Nanobody variants against a possible insulin-like growth factor binding protein

A tryptophan stands out among the strands that form the binding site on this target, a possible insulin-like growth factor binding protein from Synechococcales. The site also holds methionines, a tyrosine and several acidic residues. All structures and outcomes here are computer predictions of binding, not measurements.

Target sequence: MESLSEAVDGPGPNDLLRRVAAAADLCLKPHRHAVVISSEPGEEECTLRLQCRRADGERAELNDIELEIYRSGEDLHLMLSWPEQTDHPMLWQGNHPVWMDGDSGQRCERPVAGAALEALARRLRALLSPAQP

Starting nanobody: EVQLLESGGGLVQPGGSLRLSCAASGFTFSKFPMSWVRQAPGKGPEWVSGITGTRGNPYYAASVKGRFTISRDNSKNTLYLQMNSLRAEDTAVYYCARGGFGDPGDPSDPRGQGTLVTVSS

Folding the sequences together gives this model.
């Protein structure tokens, strides 16, 4: 099974960071994304920052997404949040989405922008799941 | 295999304190988010507190904020819950969960067998 550190360092046209950026561009229109590693990846965890730009190329830093990836055997969970808007809800995505208030940590309703983030989370789970060739 | 083992529960009077511990193994503890979830007799599970993996930020349910403190010791693979100013309504089985965010958390998140806290005069 490929470790997360190996997945994020992979070369070539199918590298993980490029594929994550493509998924973000698809799900979070009209913005474009560049993906950077925001903390040293380990065997079972990795944190990426999806750096957001408007169509005109200007940074839209408030719309940046932090993606935390947790994988252990067949268990895969993602945490997605807006790191520049820490009072906004966070998405804990395993087999089911769980929205958590950014200030209290208690479950809350999905925010309006959350539907797009759930769509992204589902695509990323498919990308990151232990896949067969 | 993920294993979580809670301890530190017991009988305590209202206003008292307890410290719960959770020993973790079978995964890279230091980076995973962790939670405490409790279940009172005849009630559904209630998320109590969580601590994120990457940033280590603590979060608390309104019912315990100011009274409980979550912490972790990554060198010992141990999660803690310091419970002060205990009330009768804190009586529950307390579970340590990997992830477990939200109330209720993702049902697929691994959790331990629990430790009973009884607050009674």
């Amino acid at each position: 099974m490929e470790s997360l550190s190996e997945a994020v360092d992979g070369p070539g046209p199918n590298d993980l960071l490029r594929r994550v950026a493509a998924a973000a561009d698809l799900c979070l229109k009209p913005h474009r994304h560049a993906v950077v590693i925001s903390s040293e990846p380990g065997e079972e965890e990795c944190t990426l920052r999806l750096q957001c730009r408007r169509a005109d190329g200007e940074r839209a830093e408030l719309n940046d997404i932090e993606l935390e990836i947790y994988r252990s055997g067949e268990d895969l969970h993602l945490m997605l949040s807006w790191p520049e808007q820490t009072d906004h809800p966070m998405l804990w995505q395993g087999n089911h989405p769980v929205w958590m208030d950014g200030d209290s940590g208690q479950r809350c309703e999905r925010p309006v922008a959350g539907a797009a983030l759930e769509a992204l989370a589902r695509r990323l789970r498919a990308l990151l799941s232990p896949a067969q060739p | 295999e993920v294993q979580l083992l809670e301890s530190g529960g017991g009988l305590v009077q209202p206003g008292g304190s307890l410290r719960l511990s959770c020993a973790a193994s079978g995964f890279t503890f230091s980076k995973f988010p962790m939670s405490w979830v409790r279940q009172a007799p005849g009630k559904g599970p209630e998320w109590v507190s969580g601590i994120t993996g990457t940033r280590g930020n603590p979060y608390y349910a309104a019912s315990v904020k100011g009274r409980f403190t979550i912490s972790r010791d990554n060198s010992k693979n141990t999660l803690y819950l310091q419970m002060n100013s205990l009330r009768a309504e804190d009586t529950a089985v307390y579970y340590c969960a990997r992830g477990g965010f939200g109330d209720p958390g993702d049902p697929s998140d691994p959790r331990g067998q629990g430790t009973l806290v009884t607050v009674s005069s």

Residues are numbered sequentially along each chain, without an antibody numbering scheme, so the target's tryptophan is W92. Each mutant is made from the incumbent, the best design so far, and compared with it. All mutations are in the binder.

Problem: Binder R98 sits at the base of CDR3. What does R98->D do?

Solution: Predicted affinity falls sharply, and the starting design stays. The arginine forms a salt bridge with target D75, so an aspartate probably turns attraction into repulsion. The mutant cannot be placed reliably on the target, which leaves only the old contacts to reason from.

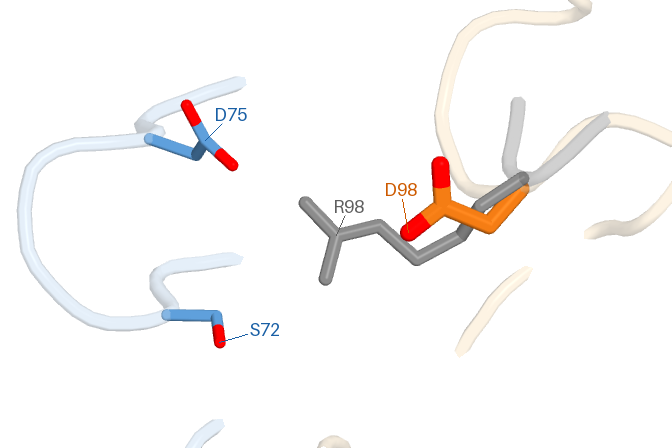
R98->D is laid onto the incumbent's pose near target S72 and D75, with the old side chain gray, the new one orange and target residues blue. Throughout, dashed lines are the polar contacts of just the one model drawn; the description keeps to bonds found in a majority of the models.

Problem: How does S108->H, in CDR3, fare?

Solution: It is a poorer predicted binder, with an uncertain pose, and is dropped. The serine only grazes target H77 and N95. It has little contact to lose, so the difficulty may lie in fitting a larger ring there.

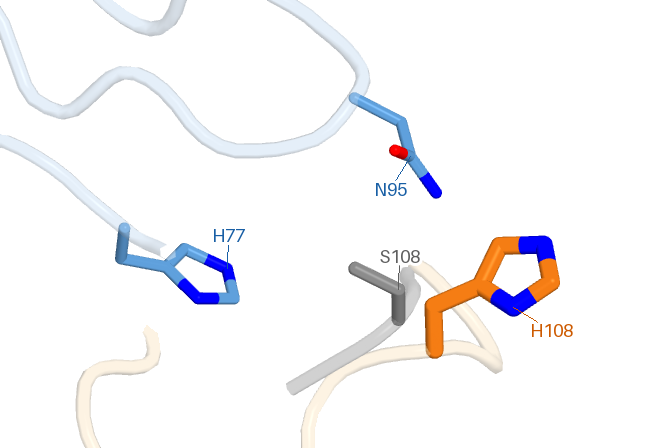
S108->H is overlaid on the incumbent's pose beside target H77 and N95.

Problem: What follows from Y59->K in CDR2?

Solution: Computed binding goes far down, so the tyrosine stays. Its ring rests against target M90, D103, S104 and G105. No dependable pose emerges with lysine, whose flexible, charged chain is presumably a poor substitute for a broad packing surface, even with an aspartate nearby.

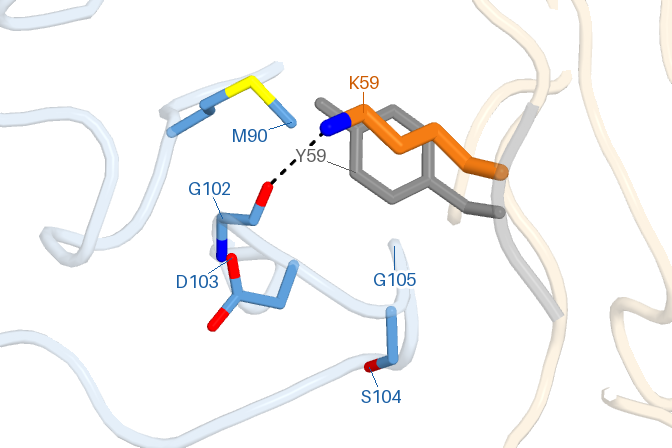
Y59->K is shown with target M90, G102, D103, S104 and G105.

Problem: Binder P110 lies at the end of CDR3. What is the effect of P110->Y?

Solution: It is expected to hurt badly and is not kept. The proline makes only glancing contact with target D75, and the mutant has no clear pose, so the contacts do not explain the loss. Proline's rigid backbone may help shape the loop.

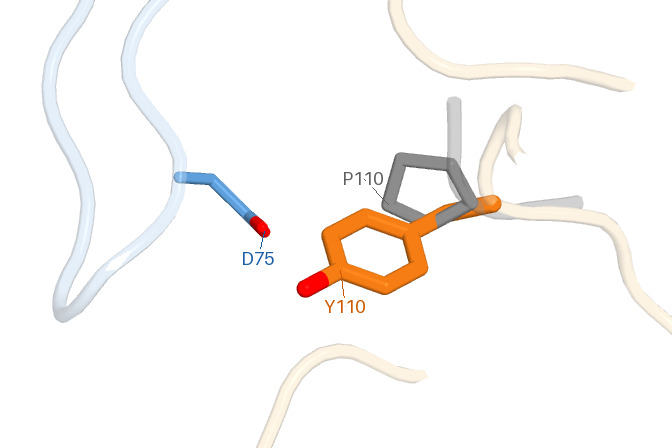
P110->Y is laid onto the incumbent's pose next to target D75.

Problem: What happens with R55->D in CDR2?

Solution: Predicted affinity is much lower, and the incumbent stands. Binder R55 forms a salt bridge with target E66. The mutant's placement is unresolved, but aspartate cannot make that pairing and would plausibly be repelled by the glutamate.

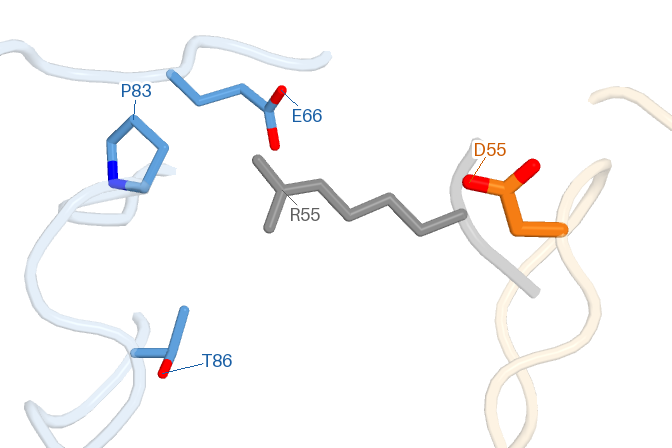
R55->D is overlaid on the incumbent's pose with target E66, P83 and T86.

Problem: How does K31->M, in CDR1, compare with the incumbent?

Solution: Computed binding goes down, and the lysine is retained. It lies against target E45, whereas the mutant finds no reliable pose. Methionine has a similar length but no charge, which suggests that positive charge is useful beside this glutamate.

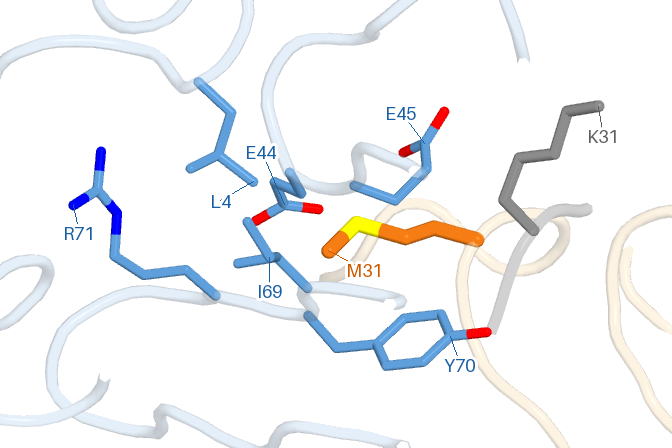
K31->M is set on the incumbent's pose among target E44, E45, Y70 and R71.

Problem: What does R55->G do in CDR2?

Solution: Predicted affinity falls, though less than with aspartate, and the mutant is set aside. Its pose is uncertain, but glycine has no side chain to reach target E66. In this background, removing the charge appears to cost less than reversing it.

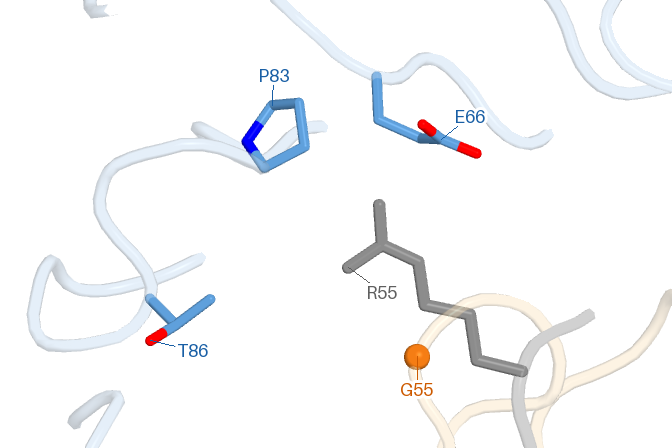
R55->G is shown with target E66, P83 and T86.

Problem: T28->H/T54->I/G102->F/D103->Y alters all three CDRs. What is the result?

Solution: The mutant is a far poorer predicted binder, lacks a trustworthy pose and is discarded. In the incumbent, binder T28 hydrogen-bonds to target E44, while binder T54 packs against and hydrogen-bonds to target T47 and E68. Binder G102 and D103 just brush target R107. Lost hydroxyl groups or added bulk could be responsible, but no mutation can be singled out.

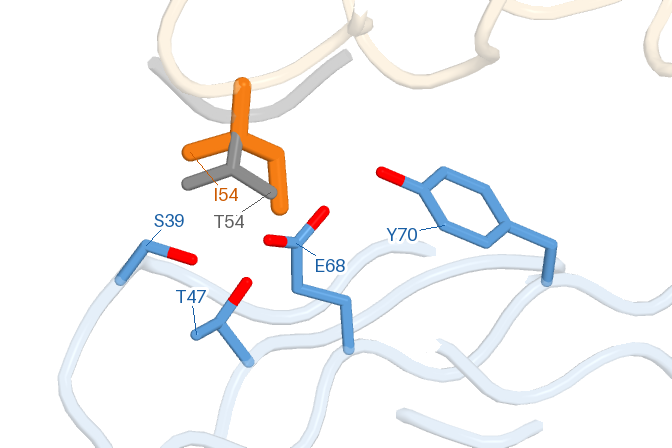
T54->I is shown with target S39, T47, E68 and Y70.

Problem: What does T54->H, in CDR2, do on its own?

Solution: Predicted affinity rises, and this mutant becomes the incumbent. Histidine still packs against target T47 and E68, but exchanges the threonine's hydrogen bonding to them for a bond to target E66. Its longer polar side chain may suit this acidic patch. The gain comes despite the loss of a backbone hydrogen bond between binder Y60 and target S104.

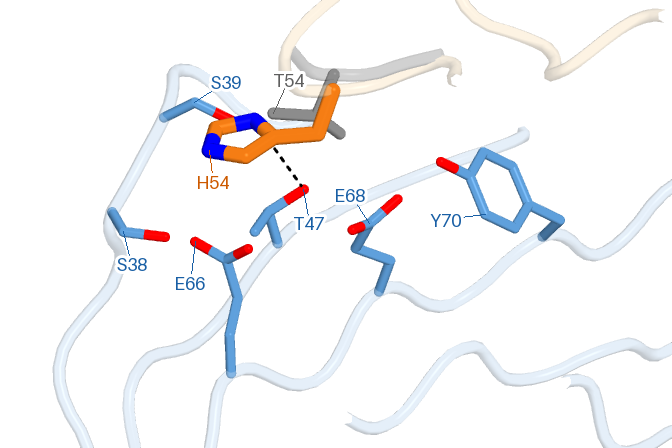
T54->H is shown with target S38, S39, T47, E66, E68 and Y70.

Problem: How does S108->Q in CDR3 fare?

Solution: Computed binding goes down steeply, leaving the T54->H design in place. In that design, binder S108 hydrogen-bonds to target H77. Glutamine can also form hydrogen bonds, yet yields no convincing pose. Together with the earlier histidine at 108, this suggests that the position needs a small side chain.

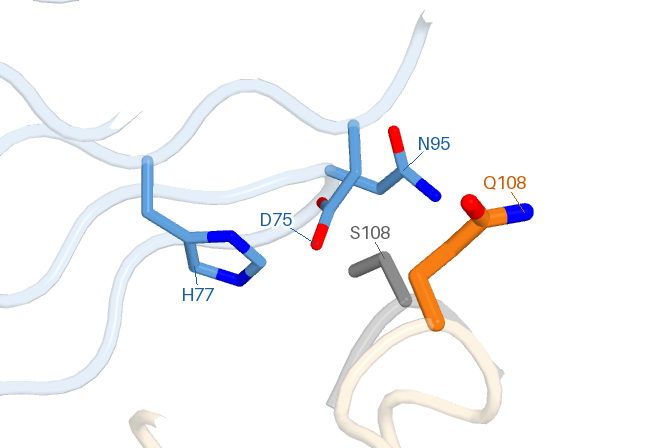
S108->Q is shown with target D75, H77 and N95.

Problem: What is the effect of G99->N in CDR3?

Solution: Predicted affinity is far lower, and the glycine stays. It only skims target W92, and the mutant cannot be placed with confidence, so contacts offer little explanation. A side chain may crowd the tryptophan or alter the loop's turn.

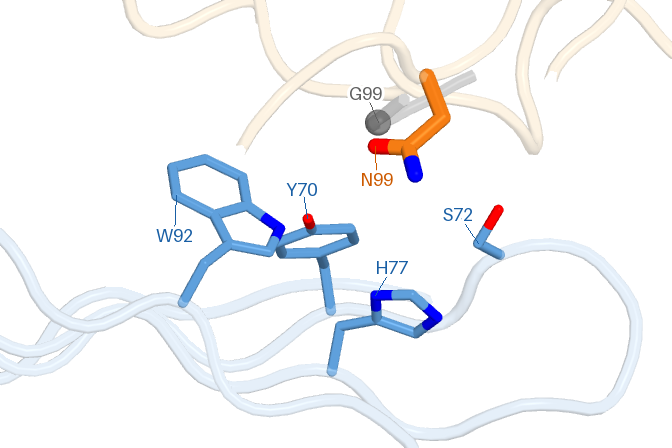
G99->N is shown with target Y70, S72, H77 and W92.

Problem: What follows from R98->N in CDR3?

Solution: It is expected to hurt greatly and is rejected. Binder R98 here hydrogen-bonds to target S72 and forms a salt bridge with target D75, while the mutant has no settled pose. Since neutral asparagine and acidic aspartate both fare badly, arginine's charge or reach probably matters in itself.

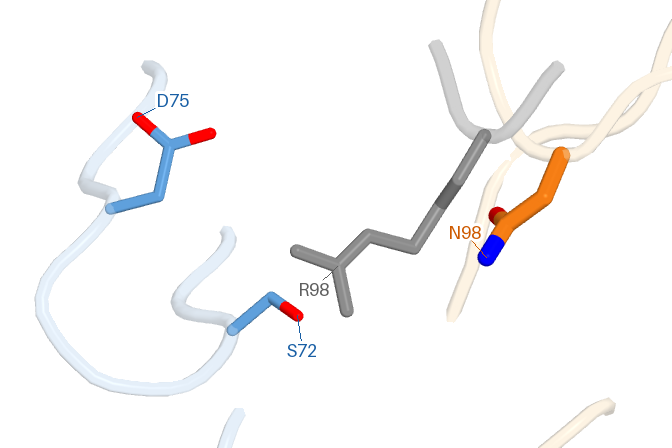
R98->N is shown with target S72 and D75.

Problem: H54->N/R55->L changes neighbouring CDR2 residues. What happens?

Solution: Predicted affinity rises sharply, and both mutations pass into the new incumbent. Like the histidine, binder N54 packs against target T47 and hydrogen-bonds to target E66, but a backbone hydrogen bond replaces the packing against target E68. Binder R55 pairs with target E66 but also lies near the like charge of target R49. Leucine makes no lasting contact.

The pose shifts as well. Binder F32, P33 and W47 gain packing against target E45, M79 and M100, respectively. Binder T28 loses its hydrogen bonding to target E44, and binder P33 leaves target W92. Relief of repulsion and the new fit may outweigh the lost salt bridge. Removing the arginine lowers computed binding in R55->G, however, so the credit belongs to the pair.

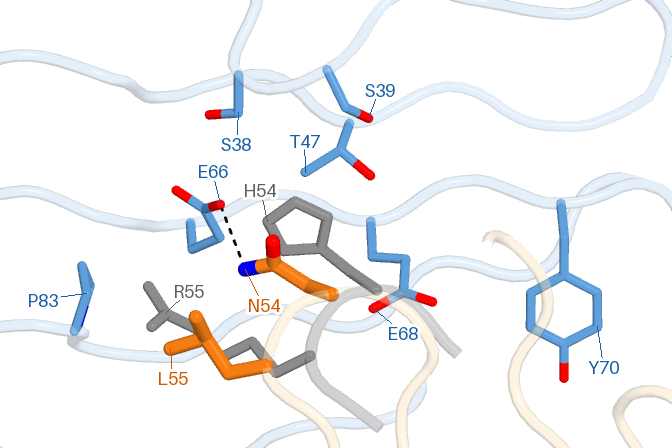
H54->N/R55->L is shown with target S38, S39, T47, E66, E68, Y70 and P83.

Problem: How does Y59->K/G102->M, in CDR2 and CDR3, compare?

Solution: It is a much poorer predicted binder with no reliable placement, and neither mutation is kept. Binder Y59 now lies against target M90, M100 and G105, while binder G102 lightly touches target W92, H96, V98 and R107. Given the earlier Y59->K result, losing the ring may be explanation enough. The methionine's own effect is unknown.

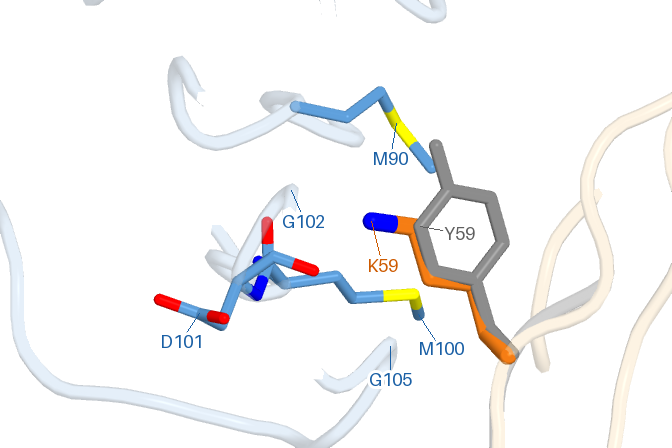
Y59->K is laid onto the incumbent's pose with target M90, M100, D101, G102 and G105.

Problem: What does P33->W/G102->Y, in CDR1 and CDR3, do?

Solution: Computed binding goes far down, and the incumbent is unchanged. Binder P33 nestles against target Y70 and M79, and binder G102 grazes the patch around target W92. The mutant's pose is uncertain. Large rings may overfill these spaces or distort the loops, but the two effects cannot be separated.

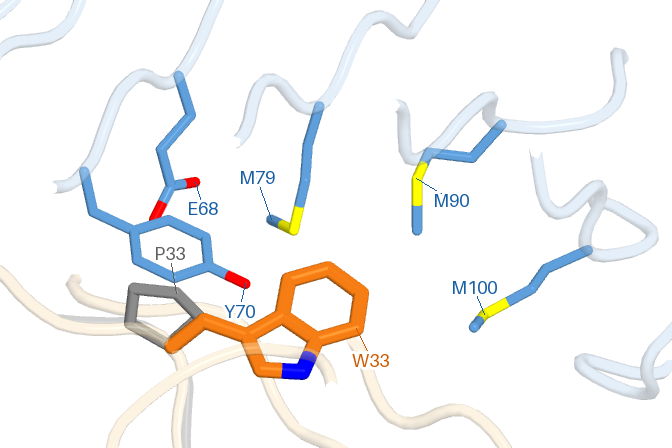
P33->W is overlaid on the incumbent's pose with target E68, Y70, M79, M90 and M100.

Problem: What is the result of K31->R/L55->R/G105->D/D109->L, which spans all three CDRs?

Solution: Predicted affinity is higher, and the mutant becomes the incumbent. In CDR1, R31 keeps the lysine's hydrogen bond to the target E40 backbone and its packing against target E45. It adds a salt bridge with that glutamate and a backbone hydrogen bond to target Y70. Binder positions 55 and 105 have no steady contact before or after. Binder D109 hydrogen-bonds to target S72, which its replacement, leucine, scarcely reaches.

Elsewhere, binder P33 regains target W92, binder Y59 packs against target G102, and binder R98 hydrogen-bonds to the target R71 backbone. Binder W47, G53 and N54 lose contacts with target R107, E68 and T47, respectively. The new salt bridge is a plausible contributor, consistent with K31->M, but no mutant isolates it.

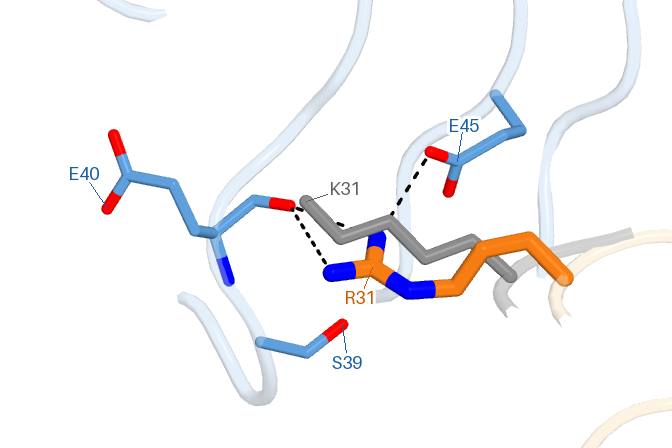
K31->R is shown with target S39, E40 and E45.

This last mutant is the best of the series and a far better predicted binder than the start, from which it differs by K31->R/T54->N/G105->D/D109->L.

Final sequence: EVQLLESGGGLVQPGGSLRLSCAASGFTFSRFPMSWVRQAPGKGPEWVSGITGNRGNPYYAASVKGRFTISRDNSKNTLYLQMNSLRAEDTAVYYCARGGFGDPDDPSLPRGQGTLVTVSS

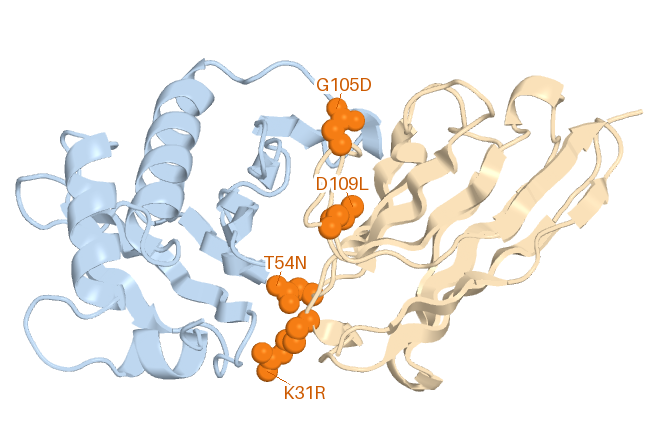
The final complex shows the target in pale blue and the binder in pale orange, with side chains that differ from the start as orange spheres.

The predictions favor a binder that covers the target's tryptophan and methionines with rings. Binder F101 packs against target M90, W92 and M100, and binder P33 against target Y70, M79 and W92. Binder Y59 and framework W47 add cover over target M100, while binder F32 meets target Y70. Of these binder residues, only Y59 is tested alone.

At the acidic edge, the predictions favor long, positive side chains: binder R31 pairs with target E45, and binder R98 with target D75 in earlier poses or E44 in the final one. They also favor a small serine at binder 108, which ends up hydrogen-bonded to target S72, and a polar residue at binder 54. Binder 55 can do without arginine in at least one setting, alongside N54.

The changes to avoid, by these predictions, are acidic residues at binder 55 or 98, loss of charge at 31 or 98, lysine at 59, and larger side chains at 99, 108 or 110. Bulk at binder 33 and 102 is also suspect, although that evidence comes only from combined mutations.